# Fitting an antibody to the loops and strands of a bacterial cupin

A phenylalanine in a loop of this bacterial cupin is the only aromatic residue at the site where an antibody Fv was modelled. Nothing was tested at the bench: all structures and effects on binding are computed.

Target: MATHFTVPHAHFTTGMSVYPVGEGAPMHKHNCDEQVTLLEGTGECEIGGVITPLAYLDSTYIPAGIFHCFRNMGTTPMRILWVYDTVRVTRTFAADGIEVEHLSPADLMGNALSQ

Starting antibody: VH: QVQLQQSGADLVRPGASVKLSCTASGFTYTPSMIHWVKQRPEQGLEWIGRIITGSGVTKYAPKFQDKATLTADTSSNTAYLQLSSLTSEDTAVYYCGRGHSIQSWGQGTTLTVSS VL: DIVMTQSQKLMSTSVGDRVSITCKASQIVGFLLAWYQQKPGQSPKPLIYLADQRYTGVPDRFTGSGSGTDFTLTINNVQSDDLADYFCLQYVKYPYTFGAGTKLELK

Folding the sequences together gives this model.
Amino acid sequence: MATHFTVPHAHFTTGMSVYPVGEGAPMHKHNCDEQVTLLEGTGECEIGGVITPLAYLDSTYIPAGIFHCFRNMGTTPMRILWVYDTVRVTRTFAADGIEVEHLSPADLMGNALSQ
Amino acid sequence: QVQLQQSGADLVRPGASVKLSCTASGFTYTPSMIHWVKQRPEQGLEWIGRIITGSGVTKYAPKFQDKATLTADTSSNTAYLQLSSLTSEDTAVYYCGRGHSIQSWGQGTTLTVSS
Amino acid sequence: DIVMTQSQKLMSTSVGDRVSITCKASQIVGFLLAWYQQKPGQSPKPLIYLADQRYTGVPDRFTGSGSGTDFTLTINNVQSDDLADYFCLQYVKYPYTFGAGTKLELK
């Protein structure tokens, strides 16, 4: 489940996602820089081929164009806070290579794929 | 960094069961995605399944659903592959591997099933 | 299941040559394709992930290319140490599936 915040005149996009045990954000890239912070649970990310465990308040920096994924590695739901540095965000999933608008129906379908 | 150490070669009789182990060694204990792969000269590499060791969540290839059981012991950072009702078709080298794209591989365990 | 086909089972080459090993998926796998090198008695060594990204320590004479269903591993300036089996893996869908491999040997 994803929640985002819209603020008039903002120059960035932010929100939160919650992932069930064993699930996560599938391998994808986006047109902008992103920061992701772990707020609940435990997880791991893979950014540029490097697997890094994530604990409470660990933050990651993900440059535009770099494939990455996140996975819940714990026994409770994992919550992440994400910030994109632009208002018009697109995402490209590694599974099909198709670029879609963030939070569009196609993006939500792609984000639900298990890894 | 992280090395996967597998249990030693084993010789077993048909009809028995065996439990192969894969221990992550290194500086950090963390839940991991651990895959198991079977290799035979004429059939190549076959993916058996994977386990997320922190939660115990598994996925299996349909071919191995009734043959293999994946478990993990988080206190010892060890994943296990149990093979049941052994036949000569189970004679193979079995590998464990870590990560989404299987970035790290153990050294392999040779299993021989012989009457 | 997604079938991964490496149409060339055996390729003969000479040191210094350029060789290309192909892998074709029966379904779209996008970029979720990996390449491995394996020598007799050893575990597979990871070469490429995400179709075209080299793992750290892999010489730059190994290049991956392709997306979707058609993939190529190219070895430039083949060295004797590169004589091995090479196989692809799709990791887009369970069950993961491997190509049958391509053996690279000296002429």

Antibody residues are marked HC (heavy chain) or LC (light chain) and numbered sequentially along each chain; unmarked residues are the target's. Initially, LC F31 and LC L50 lay against that phenylalanine, F67, while the CDR-L1 backbone hydrogen-bonded to A94 and A95. The heavy chain covered I51, R71 and M73.

## Candidate 1

With HC P to L at position 31, HC Q to I at 103 and LC L to M at 32, the antibody was predicted to bind far less avidly than the starting design. No reliable pose emerged. Isoleucine could not reproduce the hydrogen bond from HC Q103 to E46, but packing on M73 and M27 was also at stake.

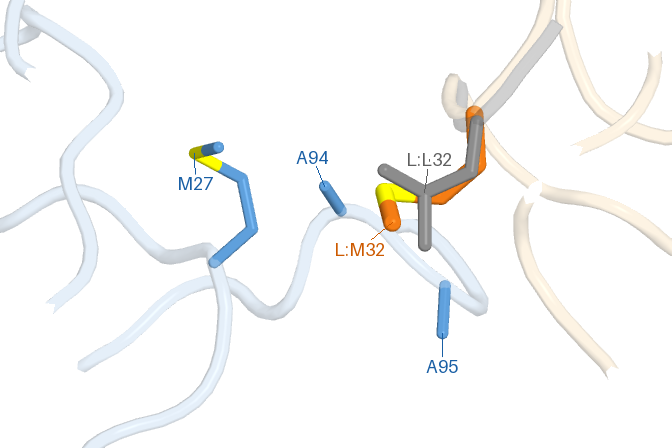
LC L to M at position 32 near M27, A94 and A95, with the old side chain gray, the new one orange and target residues blue. The close-ups each come from a single predicted structure, whose polar contacts are dashed; the text counts only contacts that most of the models share.

## Candidate 2

Carrying LC Y to F at position 49 and LC Y to R at 96, the antibody was predicted to be a stronger binder, and became the best design so far. LC F49, in the framework, still covered G48 and G49 but lost the hydrogen bond to the G48 backbone, suggesting that the ring sufficed. Neither residue at LC 96 made steady contact, leaving the gain unexplained.

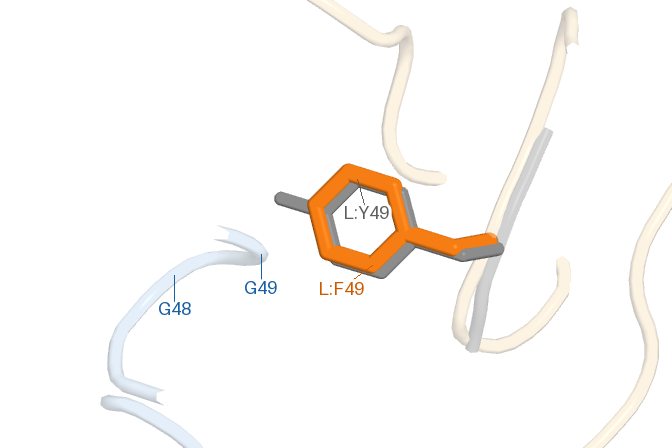
LC Y to F at position 49, beside G48 and G49.

## Candidate 3

Changing LC G to N at position 30 and LC L to T at 50 was predicted to compromise binding. The asparagine packed on A95 and D96 and hydrogen-bonded to their backbone, replacing the glycine's main-chain bond to A95. The threonine still reached F67. Perhaps the original backbone pairing mattered more than the additions.

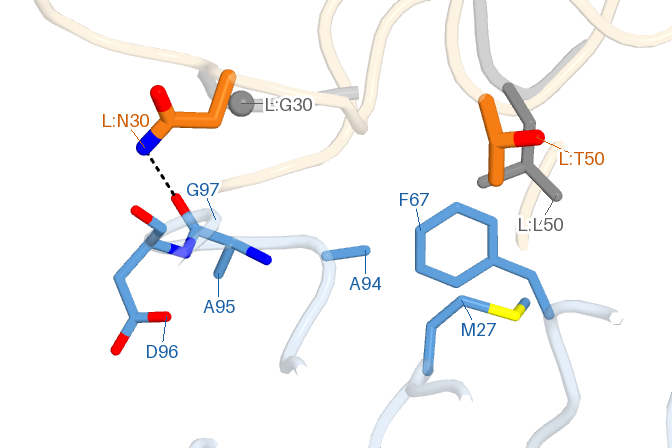
LC G to N at position 30 and L to T at 50, with M27, F67 and A94 through G97.

## Candidate 4

The variant with HC T to N at position 30 and LC L to P at 50 was predicted to bind less avidly than the best design so far. The asparagine only grazed the target. Proline touched M27 as well as F67, but neighbouring LC F49 slipped off G48, possibly because proline constrained the loop.

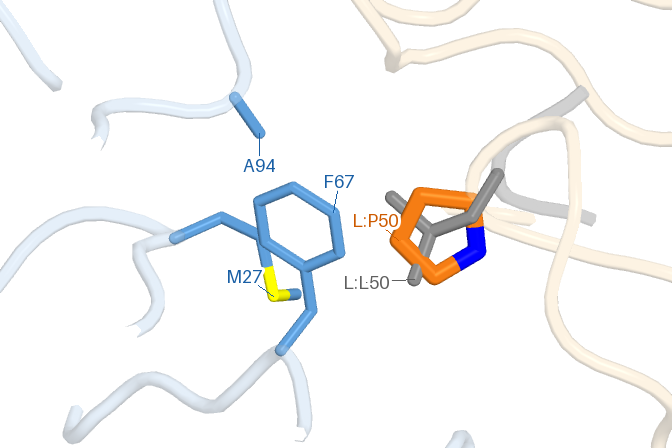
LC L to P at position 50, near M27, F67 and A94.

## Candidate 5

Carrying HC Q to K at position 103 and LC G to F at 30, the antibody was expected to be a much weaker binder. Its placement was uncertain. Lysine might have suited E46, but a bulky ring could have crowded the light chain's backbone pairing with A95.

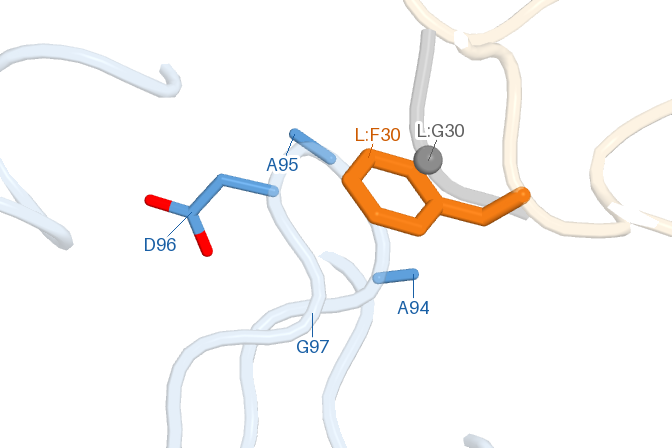
LC G to F at position 30, beside A94 through G97.

## Candidate 6

Changing HC R to S at position 98, LC L to Q at 32 and LC Y to F at 94 was expected to impair binding. Serine gave up a glancing contact with I51. Glutamine bonded to the A95 backbone but left M27, and phenylalanine lost tyrosine's bond to the Q115 backbone. Either light-chain loss could have contributed.

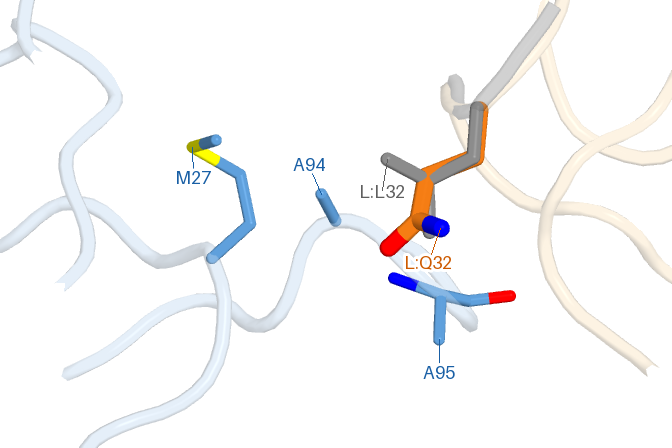
LC L to Q at position 32, with M27, A94 and A95.

## Candidate 7

With HC Q to F at position 103, LC G to R at 30 and LC V to E at 92, the variant was predicted to bind far less avidly. The complex could not be modelled convincingly. The edits removed a hydrogen-bond partner for E46, enlarged the glycine and put a charge where valine had met A95.

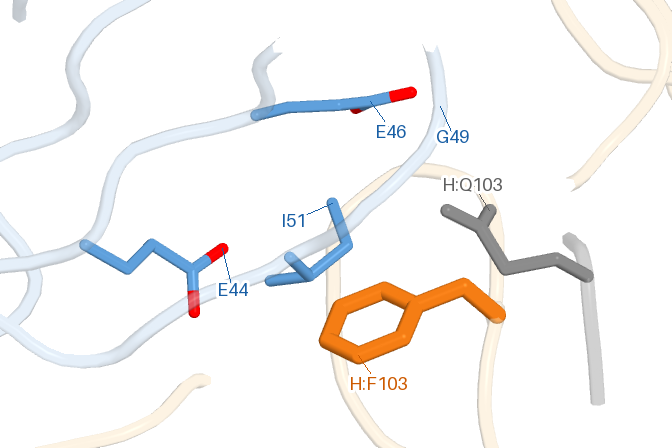
HC Q to F at position 103, near E44, E46, G49 and I51.

## Candidate 8

Carrying HC I to L at position 52 and HC V to T at 57, the antibody was expected to bind about as well as the best design so far, and was not kept. Leucine extended the packing from M73 to G22 and R71, while threonine, like valine, merely brushed V21. LC Y94 meanwhile lost its packing on Q115.

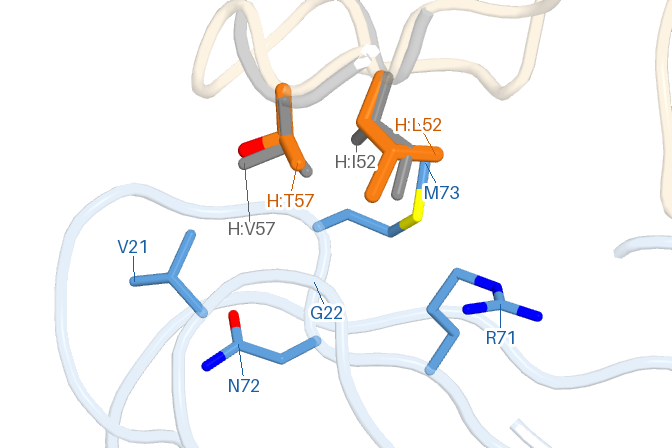
HC I to L at position 52 and V to T at 57, with V21, G22 and R71 through M73.

## Candidate 9

Changing HC T to W at position 30, HC S to Y at 55 and LC L to V at 50 was predicted to compromise binding severely. Tryptophan found no steady partner, and valine kept F67. Unlike the peripheral serine, tyrosine packed on V21, G22 and M73 and bonded to the G22 backbone. These contacts did not explain the drop.

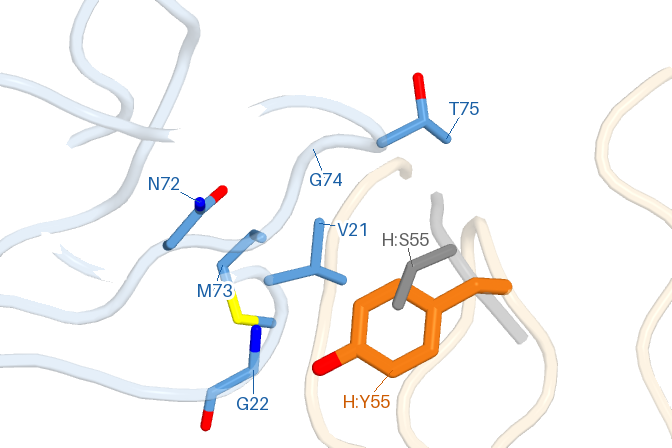
HC S to Y at position 55, among V21, G22 and N72 through T75.

## Candidate 10

The variant with HC S to R at position 55 and LC V to I at 92 was expected to bind much less avidly. No dependable pose was found. Arginine may have been too large beside V21 and T75, though the extra bulk against A95 could also have mattered.

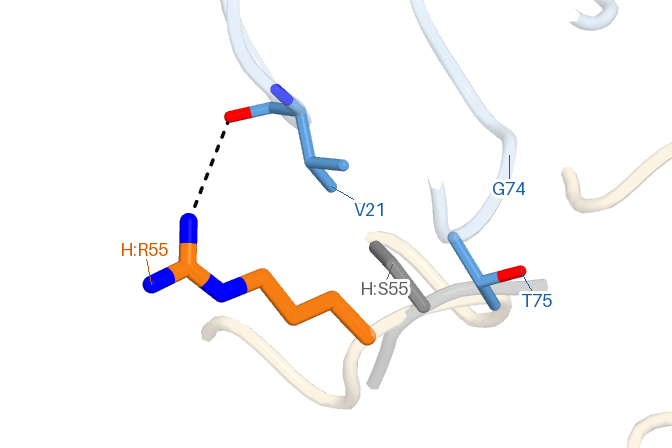
HC S to R at position 55, near V21, G74 and T75.

## Candidate 11

Carrying HC G to A at position 54 and LC F back to Y at 49, the antibody was modelled as a weaker binder. Alanine, like glycine, skimmed M73 and T75. Tyrosine hydrogen-bonded to the backbone of G48 and G49, which may not have repaid the cost of stripping water from its hydroxyl.

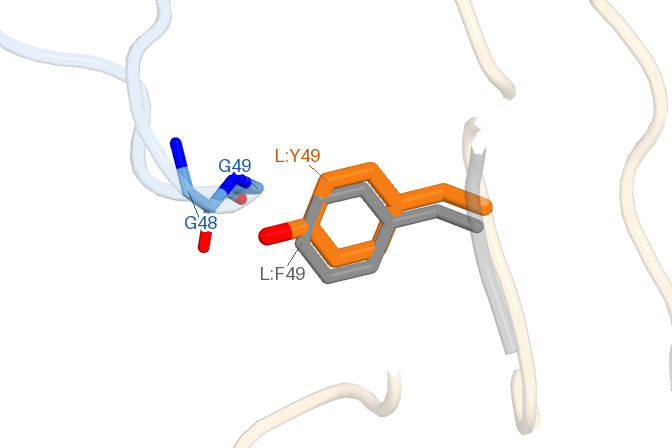
LC F to Y at position 49, against G48 and G49.

## Candidate 12

Changing HC S to G at position 32 and LC L to F at 50 was predicted to impair binding greatly. The pose became unreliable. Glycine could have loosened CDR-H1 near M73, or phenylalanine could have overfilled the space beside F67.

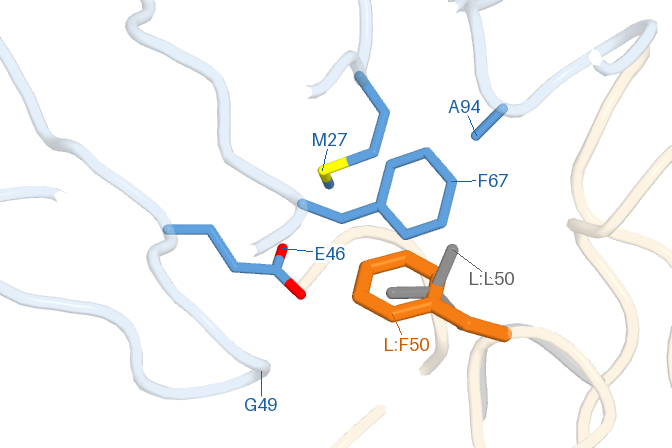
LC L to F at position 50, with M27, E46, G49, F67 and A94.

## Candidate 13

With LC F to Y at position 31, L to I at 50 and V to F at 92, the variant was predicted to bind less avidly. Tyrosine kept the backbone bond to A94 but stopped packing on F67 and A94, perhaps because its hydroxyl suited that nonpolar patch poorly. Isoleucine touched M27 and F67, and LC F92 stayed on A95.

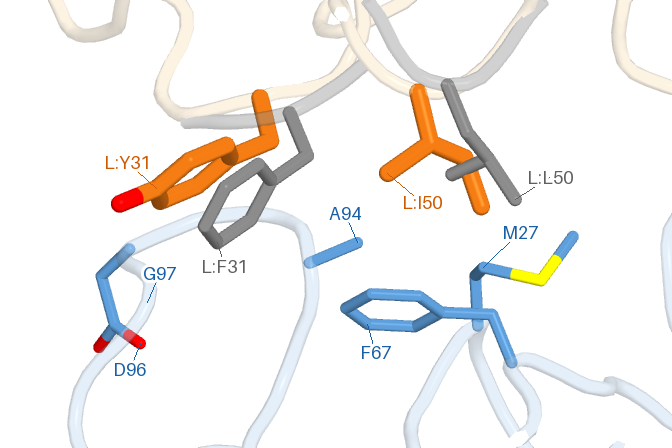
LC F to Y at position 31 and L to I at 50, with M27, F67, A94, D96 and G97.

## Candidate 14

Carrying HC G to K at position 54, R to E at 98 and G to S at 99, the antibody was expected to be a stronger binder, and became the best design so far. None of the new residues gripped the target. Instead, HC Y29 settled on I51 and HC S32 engaged E44 and M73, while HC Q103 lost its bond to E46. The benefit may have come from reseating the heavy-chain loops.

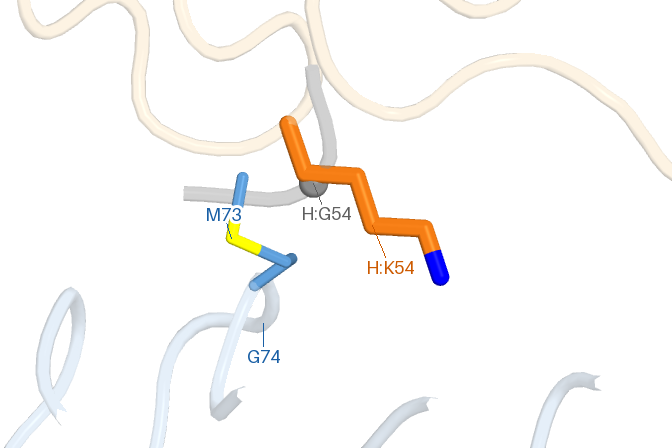
HC G to K at position 54, near M73 and G74.

## Candidate 15

Changing HC R to Y at position 50, I to M at 52 and I to L at 102 was predicted to improve binding, and all three were carried forward. Methionine reached G22 as well as M73, although leucine had done so without net benefit. HC 50 and HC 102 made no steady contact before or after. Removing the arginine, originally near R71, may have eased charge repulsion.

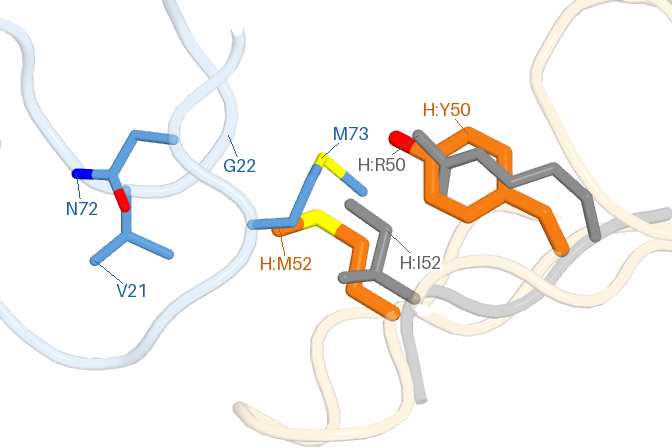
HC I to M at position 52 and R to Y at 50, with V21, G22, N72 and M73.

## Candidate 16

With HC Y to F at position 29, LC G to Q at 30 and LC R to Y at 96, the variant was expected to bind far less avidly than the best design so far. No credible pose remained. Besides altering the ring on I51 and the glycine facing A95, the edits removed LC R96, by then bonded to the Q115 backbone.

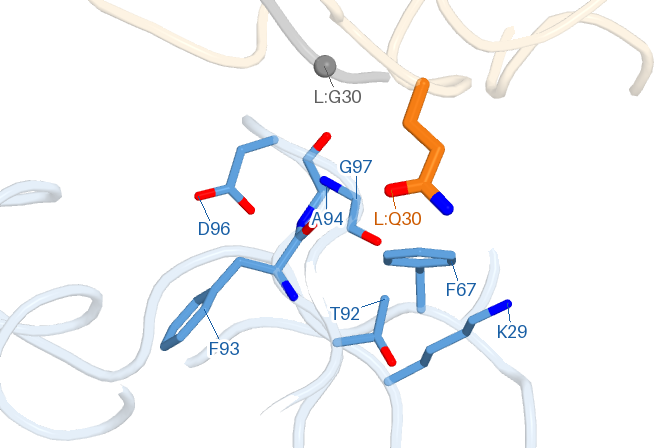
LC G to Q at position 30, with K29, F67, T92, F93, A94, D96 and G97.

## Candidate 17

Carrying HC Y to R at position 29, HC M to Q at 52 and LC G to W at 30, the antibody was predicted to be a far weaker binder. It could not be placed reliably. Polar side chains replaced those on I51 and M73, and tryptophan plausibly obstructed the backbone's approach to A95.

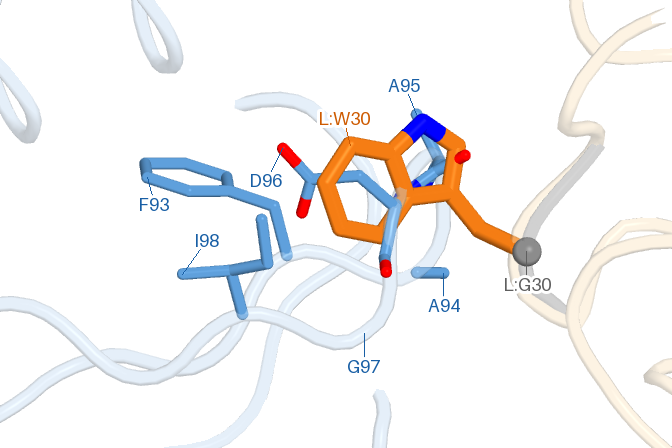
LC G to W at position 30, overlaid on the earlier design's pose beside F93 through I98.

## Candidate 18

Changing HC S to G at position 55, HC E to Y at 98 and LC F to D at 31 was expected to compromise binding. Glycine stayed peripheral, and tyrosine gained packing on I51. Aspartate retained F67 and the backbone bond but no longer packed on A94 or G97, suggesting that it covered this patch less well than a ring.

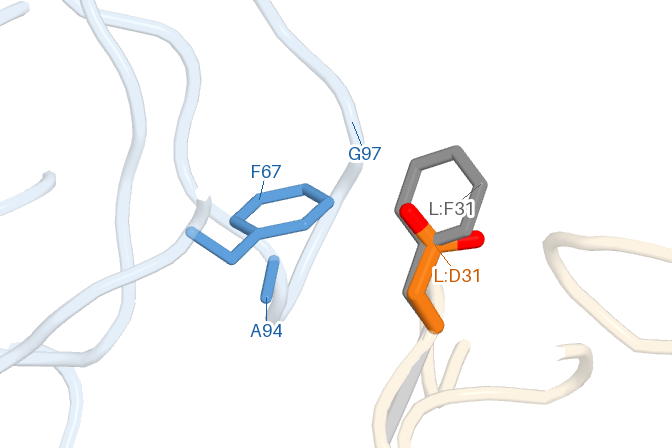
LC F to D at position 31, with F67, A94 and G97.

## What the target wants

The best design overall was candidate 15, which included the edits of candidates 2 and 14. It had a confidently modelled interface and was predicted to bind far better than the start.

Final antibody: VH: QVQLQQSGADLVRPGASVKLSCTASGFTYTPSMIHWVKQRPEQGLEWIGYIMTKSGVTKYAPKFQDKATLTADTSSNTAYLQLSSLTSEDTAVYYCGESHSLQSWGQGTTLTVSS VL: DIVMTQSQKLMSTSVGDRVSITCKASQIVGFLLAWYQQKPGQSPKPLIFLADQRYTGVPDRFTGSGSGTDFTLTINNVQSDDLADYFCLQYVKYPRTFGAGTKLELK

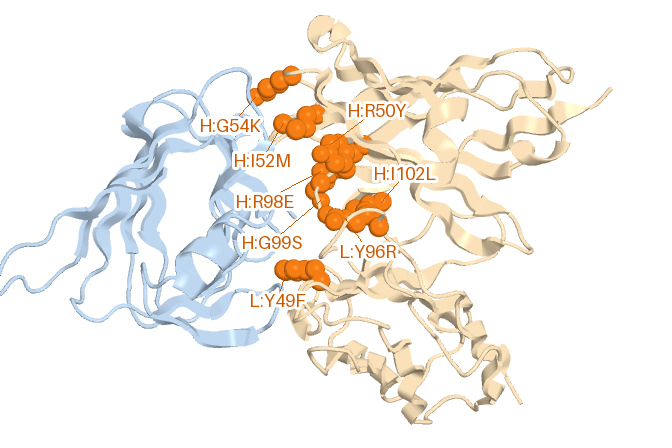
The final complex, with the target pale blue, the antibody pale orange and side chains that differ from the start as orange spheres.

Because edits always came in groups, preferences at single positions remain inferences. The predictions favor close backbone pairing with A94 and A95, using glycine at LC 30 and phenylalanine at LC 31. Around this, they favor leucines at LC 32 and LC 50 on the M27 and F67 patch, valine at LC 92 on A95, and phenylalanine at LC 49 over G48 and G49. LC Y94 and LC R96 supply hydrogen bonds to the Q115 backbone.

On the heavy chain, the favored arrangement puts HC Y29 on I51, HC M33 and HC M52 on M73, and HC H100 in a hydrogen bond with R71, with an uncharged residue at HC 50.

The predictions argue against any side chain at LC 30, polar groups at LC 31, bulk at HC 55, and replacing LC L50 or HC Q103. Extra contacts alone were a poor guide to predicted binding.